# Designing a minibinder against a DUF3303 protein

The target is a DUF3303 domain-containing protein from Burkholderiales.

Target sequence: MLFLLTNRTRAGLGAAQFGELAALAKAFYAAIPPGVEIRGEFAALDRTHNYTLLEAPDLETVQRIQAPFAPYTETTIVAVQEISGWTAS

Starting binder: GILAALNEAVAKASDPDRPLRAFLNFFGPGEKDDDGRTIIAAFLRIKGRDKKGERRTFHYPIIVVADDEEEAEEAFEEELKEAIKEAKEKLDQ

Computed backbone of the complex, before any changes:
């Protein structure tokens, strides 16, 4: 299943909290769970949001991945489907 | 600025047959701590091929705190350059 994650870093974080967020990000990229694949990563040009297109087995897996990040980011998770027919393939 | 420094450092370290790619994700538009000091926090990913042709990815969290934005940007750019240099050295081993 394909999920679109919209992330926004919470306001009021200090250097220590950014250090914790960075460590969580490093751990995730170093050991992406089985059945999970990053299909795309995008940043808003104003740096207010990040978007991740994530393949995962189910919503519970995505929620489990995001749970440690909750103190640092506001995340919306939407199950999505690729719209076919816009590009010839 | 930071993006110009990133592009310059990547270009200097990159080889035409083994180019470097860098991705810089800021953790926000810029923050102040409780003392009004500037915090710049980001996650740098550097990708390239080593001399054996194997793809490698390096991860460098960069967090700087300084009295003002100019000092924070200078400190961030120095850490950025050092991270790219370290990644290039590892790729060239």
């Amino acid at each position: 299943m394909l999920f679109l994650l919209t992330n926004r870093t919470r306001a009021g974080l200090g250097a220590a909290q950014f250090g914790e967020l960075a460590a969580l990000a490093k751990a995730f990229y170093a050991a992406i769970p089985p059945g999970v694949e990053i299909r795309g990563e995008f940043a808003a040009l104003d740096r207010t949001h990040n978007y991740t297109l994530l393949e995962a087995p189910d919503l519970e897996t995505v929620q489990r991945i995001q749970a440690p990040f909750a103190p640092y980011t506001e995340t919306t998770i939407v199950a999505v489907q690729e719209i076919s027919g816009w590009t010839a393939s | 600025g930071i993006l110009a420094a990133l592009n310059e450092a990547v270009a200097k370290a990159s080889d035409p047959d083994r180019p470097l790619r860098a991705f810089l994700n800021f953790f926000g538009p810029g923050e102040k701590d409780d003392d009004g000091r500037t915090i710049i926090a980001a996650f740098l990913r550097i990708k390239g091929r080593d001399k054996k042709g194997e793809r490698r990815t390096f991860h460098y969290p960069i967090i700087v705190v300084a009295d003002d934005e100019e000092e924070a940007e200078e400190a961030f750019e120095e850490e950025l350059k050092e991270a790219i240099k370290e990644a290039k050295e590892k790729l060239d081993q």

All structures and outcomes here are computed rather than measured, so every statement about binding is a prediction from a modeled interface.

Variant 1. Three binder residues change: phenylalanine 27 to asparagine, glycine 28 to glutamine and arginine 45 to lysine. Phe27 lies against target Phe18, Leu21 and Ala22 and makes a backbone hydrogen bond to Thr9. Gly28 grazes target Arg47, while Arg45 leans on target Tyr29 and forms a salt bridge with Glu41. The variant underperforms the starting design in silico. It cannot be docked reliably, plausibly because asparagine is too small and polar for Phe27's hydrophobic patch.

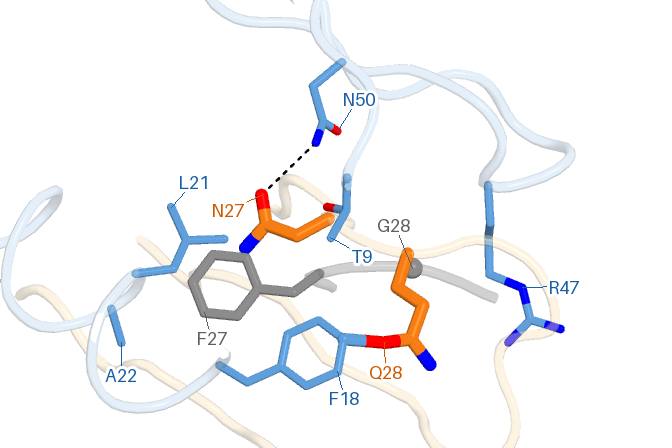
Phenylalanine 27 to asparagine and glycine 28 to glutamine near target Phe18, Leu21 and Arg47, with old side chains gray, new ones orange and target residues blue. These views use one predicted model apiece and draw its polar contacts as dashes; some don't hold up in repeat predictions, and the text doesn't count them.

Variant 2. The swaps are phenylalanine 26 to histidine and arginine 45 to lysine. Phe26 rests against target Arg47, and Arg45 pairs with target Glu41. This variant comes out behind in the prediction, with no dependable placement. Histidine offers less nonpolar surface, and lysine keeps the charge but lacks arginine's reach and flat guanidinium group. Either could be responsible.

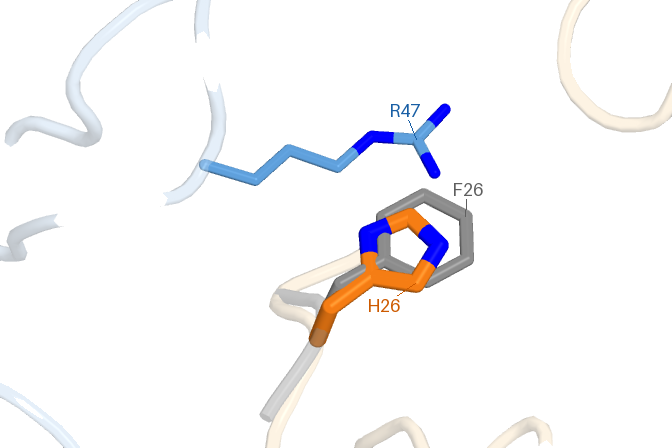
Phenylalanine 26 to histidine beside target Arg47, with the variant laid onto the earlier design's pose.

Variant 3. Isoleucine 39 goes to threonine and alanine 41 to serine. Both sit on the binder's third strand and touch target Phe18, with Ile39 also reaching Gly14. By the model, the variant is less likely to bind. Its position on the target is uncertain, but hydroxyl groups are probably poor neighbors for that aromatic ring.

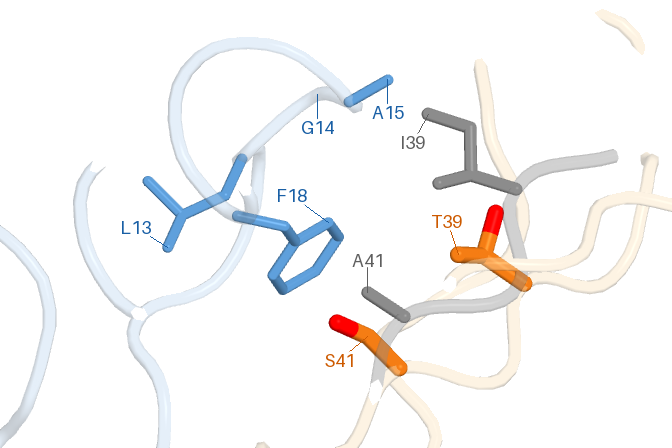
Isoleucine 39 to threonine and alanine 41 to serine near target Gly14 and Phe18.

Variant 4. This variant takes phenylalanine 26 to glutamate, phenylalanine 27 to tryptophan and glutamate 31 to aspartate. Phe26 contacts target Arg47, while Phe27 and Glu31 both meet target Phe18. It underperforms in silico, and no trustworthy complex emerges. Glutamate might pair with Arg47 but gives up hydrophobic surface, and tryptophan may be too bulky for the patch.

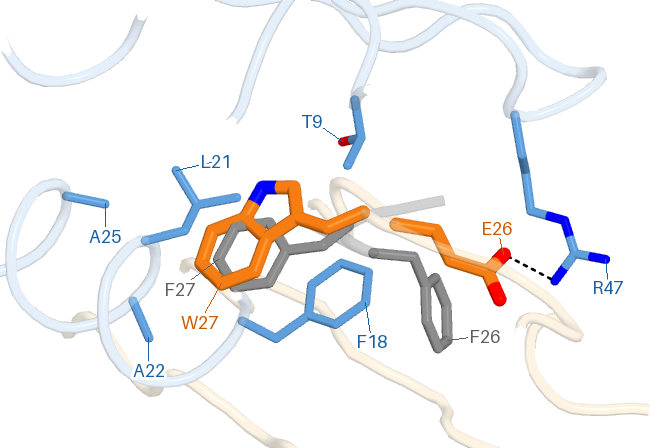
Phenylalanine 27 to tryptophan and phenylalanine 26 to glutamate near target Phe18, Leu21 and Arg47.

Variant 5. Phenylalanine 26, next to target Arg47, changes to leucine, and lysine 52, a loop residue with no steady target contact, changes to asparagine. The prediction is about level, so the starting design remains the current lead. Leu26 keeps the Arg47 contact and shows a backbone hydrogen bond to target Asn50, while Asn52 stays clear. A nonpolar side chain apparently suffices at 26, without a ring.

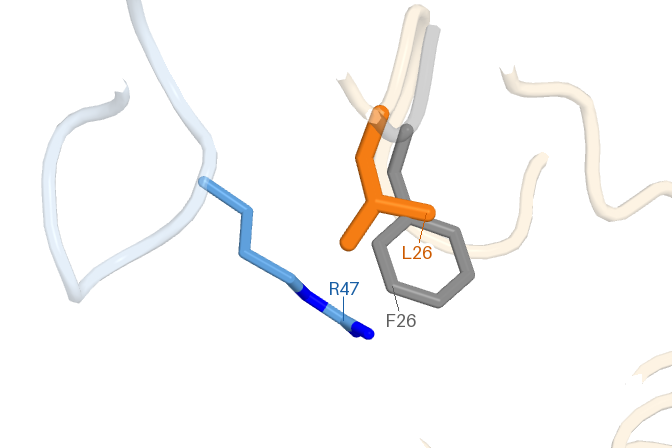
Phenylalanine 26 to leucine beside target Arg47.

Variant 6. The swaps are phenylalanine 26 to glutamate, glutamate 31 to isoleucine and alanine 41 to tryptophan. Phe26 adjoins target Arg47, and the other two border target Phe18. The prediction puts this variant behind the current lead, without a settled binding mode. Tryptophan may overfill the space alanine occupies, though the charge at 26 is also a suspect.

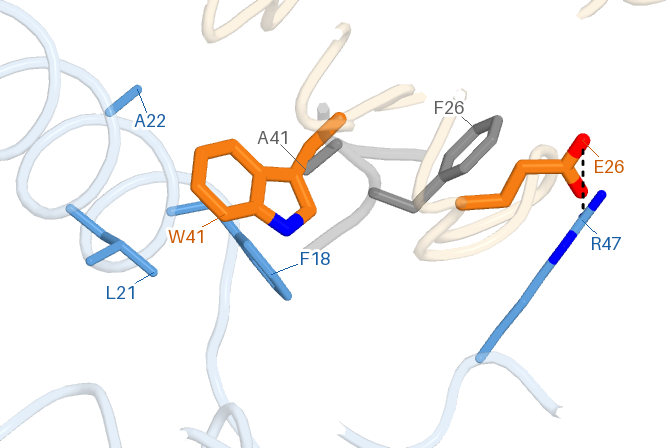
Phenylalanine 26 to glutamate and alanine 41 to tryptophan near target Phe18, Leu21 and Arg47.

Variant 7. Phenylalanine 26 goes to aspartate, phenylalanine 27 to glutamate and isoleucine 63 to lysine. Phe26 touches target Arg47, while Phe27 and the fourth-strand Ile63 flank target Phe18. The model finds this variant less likely to bind and cannot place it with confidence. Burying charges where hydrophobic side chains sat would be costly, which probably explains the result.

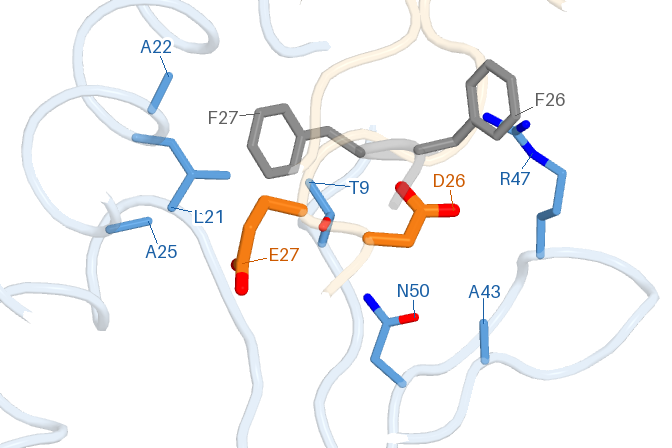
Phenylalanine 27 to glutamate and phenylalanine 26 to aspartate near target Leu21, Ala22 and Arg47.

Variant 8. Here phenylalanine 26 changes to serine, phenylalanine 27 to tyrosine and arginine 45 to lysine. The original residues engage target Arg47, the Phe18 patch and Glu41, respectively. In silico, the variant underperforms, and its docking is unresolved. Serine removes bulk and tyrosine brings a hydroxyl to a nonpolar site, but neither effect can be separated from that of Lys45.

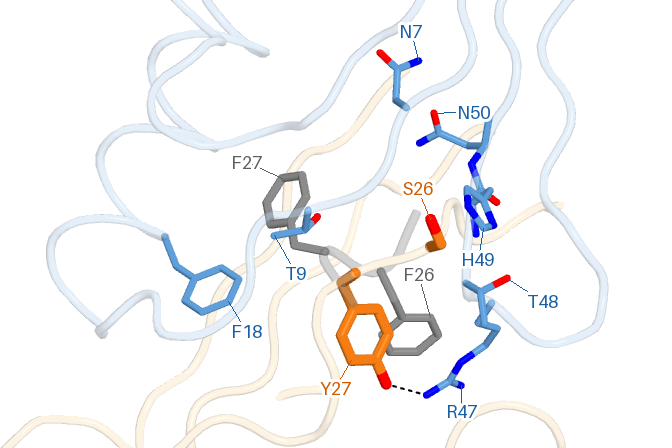
Phenylalanine 27 to tyrosine and phenylalanine 26 to serine near target Thr9, Phe18 and Arg47.

Variant 9. Leucine 3 goes to tyrosine and histidine 59 to phenylalanine. Leu3, in the first helix, has no steady target contact, while His59, on the fourth strand, touches target Tyr29. The variant comes out far ahead in the prediction and becomes the current lead. Phe59 spans target Lys26, Tyr29 and Ala30, and binder Pro29 now meets target Arg47. Tyr3 remains off the interface, so the more hydrophobic ring at 59 is the likelier cause, though it is not tested alone.

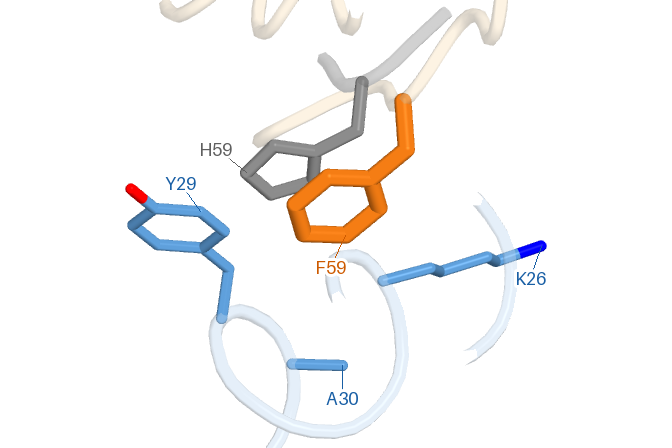
Histidine 59 to phenylalanine near target Lys26, Tyr29 and Ala30.

Variant 10. The swaps are arginine 45 to threonine, phenylalanine 59 to glutamate and valine 65 to glutamine. Arg45 and Phe59 both contact target Tyr29, Arg45 also pairs with target Glu41, and Val65 brushes target Ala15. By the model, the variant is far less likely to bind than the current lead. No reliable complex forms, probably because both the salt bridge and the aromatic cover over Tyr29 are removed.

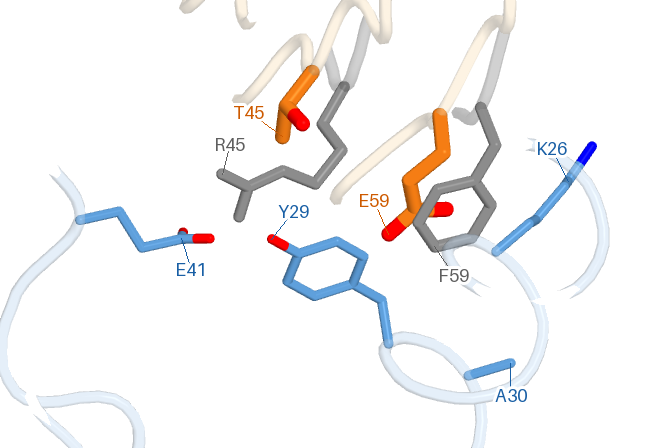
Phenylalanine 59 to glutamate and arginine 45 to threonine near target Lys26, Tyr29 and Glu41.

Variant 11. Phenylalanine 26 changes to leucine, alanine 42 to glycine and phenylalanine 43 to leucine. In the current lead, Phe26 touches target Arg47 and makes a backbone hydrogen bond to Asn50. Ala42 has no steady contact, and Phe43 covers target Ala22, Ala25, Lys26 and Tyr29. This variant outperforms in silico and takes over as the current lead. Leu26 preserves its contacts, while Leu43 keeps all but Ala22, which binder Pro61 now touches and Gly42 skims. Binder Glu73 gains a salt bridge with target Arg47, and binder Pro29 leaves target Thr48. Since Leu26 looks neutral in variant 5, the smaller residues at 42 and 43 may let the sheet settle better against the target helix.

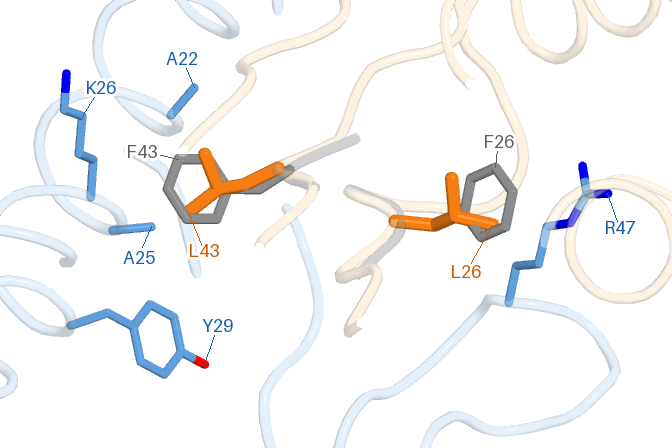
Phenylalanine 43 to leucine and phenylalanine 26 to leucine near target Ala25, Tyr29 and Arg47.

Variant 12. This variant takes phenylalanine 27 to isoleucine, proline 29 to leucine and phenylalanine 59 to tyrosine. Phe27 sits on the target's Phe18 patch, Pro29 against its Arg47, and Phe59 across its Lys26, Tyr29 and Ala30. It comes out far behind in the prediction. The replacements keep those partners, and Ile27 shows a backbone hydrogen bond to target Thr9. Elsewhere, however, binder Leu26 loses Arg47, Pro61 loses Ala22, and Glu31 loses a hydrogen bond to the backbone of target Gly12. A reshaped loop may shift the whole fit, although the contacts single out no swap.

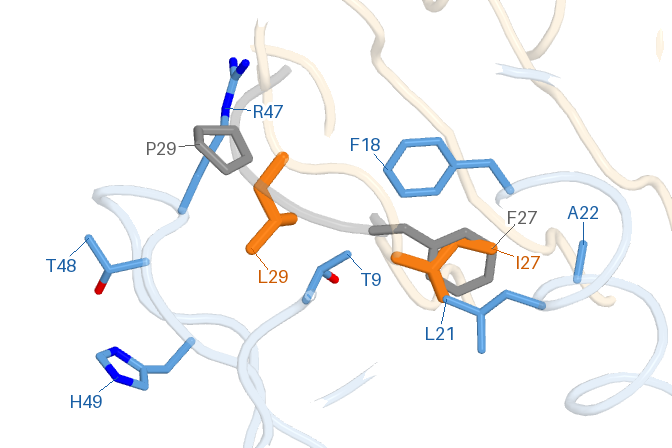
Phenylalanine 27 to isoleucine and proline 29 to leucine near target Phe18, Leu21 and Arg47.

Variant 13. Glycine 30 goes to proline, glutamate 31 to alanine and glutamate 86 to aspartate. Neither Gly30, in a loop, nor Glu86, in the second helix, steadily contacts the target. Glu31 touches target Ala11, Gly12 and Phe18 and hydrogen bonds to the Gly12 backbone. The model rates the variant more likely to bind, making it the current lead. Ala31 retains only Phe18, Pro30 lightly touches target Arg47, and Asp86 stays away. The contacts do not explain the gain. Proline may stiffen the loop, or alanine may spare a charge from partial burial.

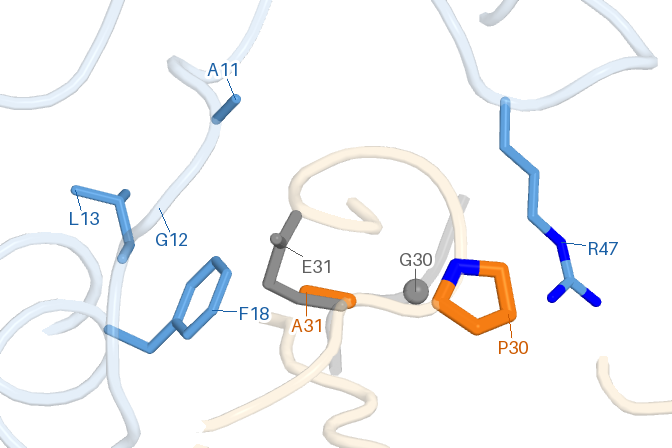
Glutamate 31 to alanine and glycine 30 to proline near target Gly12, Phe18 and Arg47.

Variant 14. On the fourth strand, proline 61 changes to glutamate and isoleucine 63 to valine. Pro61 meets target Ala22, and Ile63 meets target Ala15 and Phe18. In silico, the variant roughly ties with the current lead and is not kept. Glu61 reaches target Ala22, Ala23 and Lys26, forming a salt bridge with the lysine. Val63 keeps its partners, and binder Phe27 adds target Ala25. The new ion pair may do little more than repay the cost of shedding water.

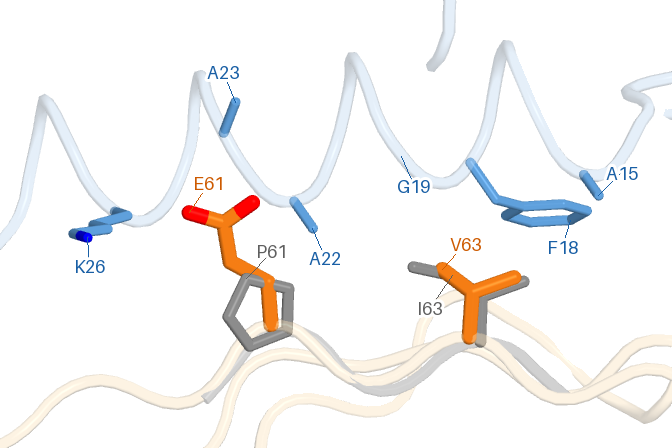
Isoleucine 63 to valine and proline 61 to glutamate near target Phe18, Ala22 and Lys26.

Variant 15. The swaps are proline 29 to alanine and arginine 45 to aspartate. Pro29 lies against target Arg47, while Arg45 engages target Tyr29 and Glu41. The variant underperforms in silico by a wide margin. Ala29 forms a backbone-to-backbone hydrogen bond with Arg47, but Asp45 holds no steady contact. Replacing Glu41's partner with a like charge is the probable cause, though a looser loop may contribute.

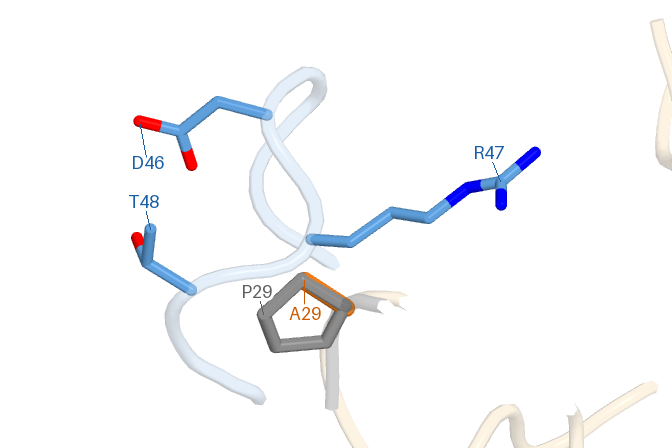
Proline 29 to alanine near target Asp46, Arg47 and Thr48.

Variant 16. Proline 61 goes to glutamate, isoleucine 63 to valine and glutamate 79 to alanine. Pro61 touches target Ala22, Ile63 touches target Ala15 and Phe18, and the helical Glu79 has no steady contact. The prediction is essentially unchanged, and the current lead stands. The new contacts repeat those of variant 14, with Ala79 off the interface, suggesting that position 79 matters little.

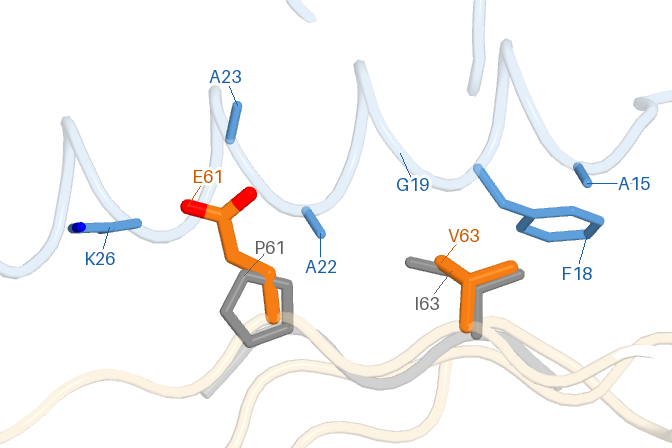
Isoleucine 63 to valine and proline 61 to glutamate alongside target Ala15, Phe18 and Lys26.

Variant 17. Alanine 4, off the interface in the first helix, changes to glutamate, along with proline 61, beside target Ala22, to glutamate. By the model, this variant is about as likely to bind as the current lead, which stays. Glu4 finds no steady partner, Glu61 touches Ala22 and pairs with target Lys26, and binder Phe27 adds target Ala25. With Ile63 intact, it seems unlikely that Val63 masks a benefit from this salt bridge in variants 14 and 16.

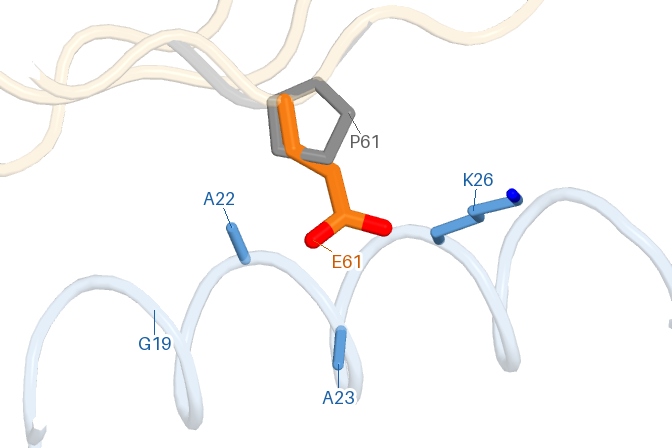
Proline 61 to glutamate near target Ala22 and Lys26.

The best design overall is variant 13, which also carries the swaps of variants 9 and 11. It comes out far ahead of the starting design in the prediction, with a confidently modeled interface.

Final binder: GIYAALNEAVAKASDPDRPLRAFLNLFGPPAKDDDGRTIIAGLLRIKGRDKKGERRTFFYPIIVVADDEEEAEEAFEEELKEAIKDAKEKLDQ

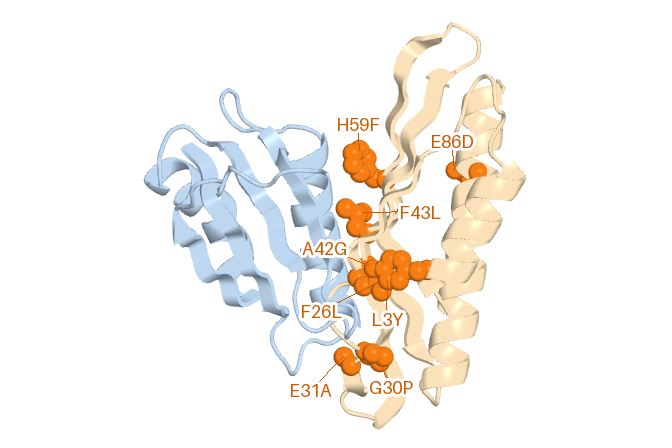
The final complex, with the target pale blue, the binder pale orange and the side chains that differ from the start as orange spheres.

For this target, the predictions favor a largely nonpolar binder surface laid along the helix running from target Ala15 to Ala30. Around target Phe18, they favor phenylalanine at binder position 27, isoleucine at 39, alanine at 31 and 41, and isoleucine or valine at 63. Near target Lys26 and Tyr29, they favor phenylalanine at 59 and leucine at 43, the latter alongside Gly42.

Polar contacts complete the modeled interface: binder Arg45 pairs with target Glu41, Glu73 pairs with target Arg47, and Asn25 hydrogen bonds to target Tyr29. Beside Arg47, the predictions favor leucine or phenylalanine at binder position 26 and prolines at 29 and 30. Position 61 accepts proline or glutamate, with no predicted reward for the extra salt bridge.

The changes to avoid are polar or charged side chains at 26, 27, 39 and 41, a bulky ring at 41, and any of the tested replacements for Phe27, Pro29, Arg45 or Phe59. Because these swaps are all tested in combination, the advice is firmer as a pattern than for any single residue.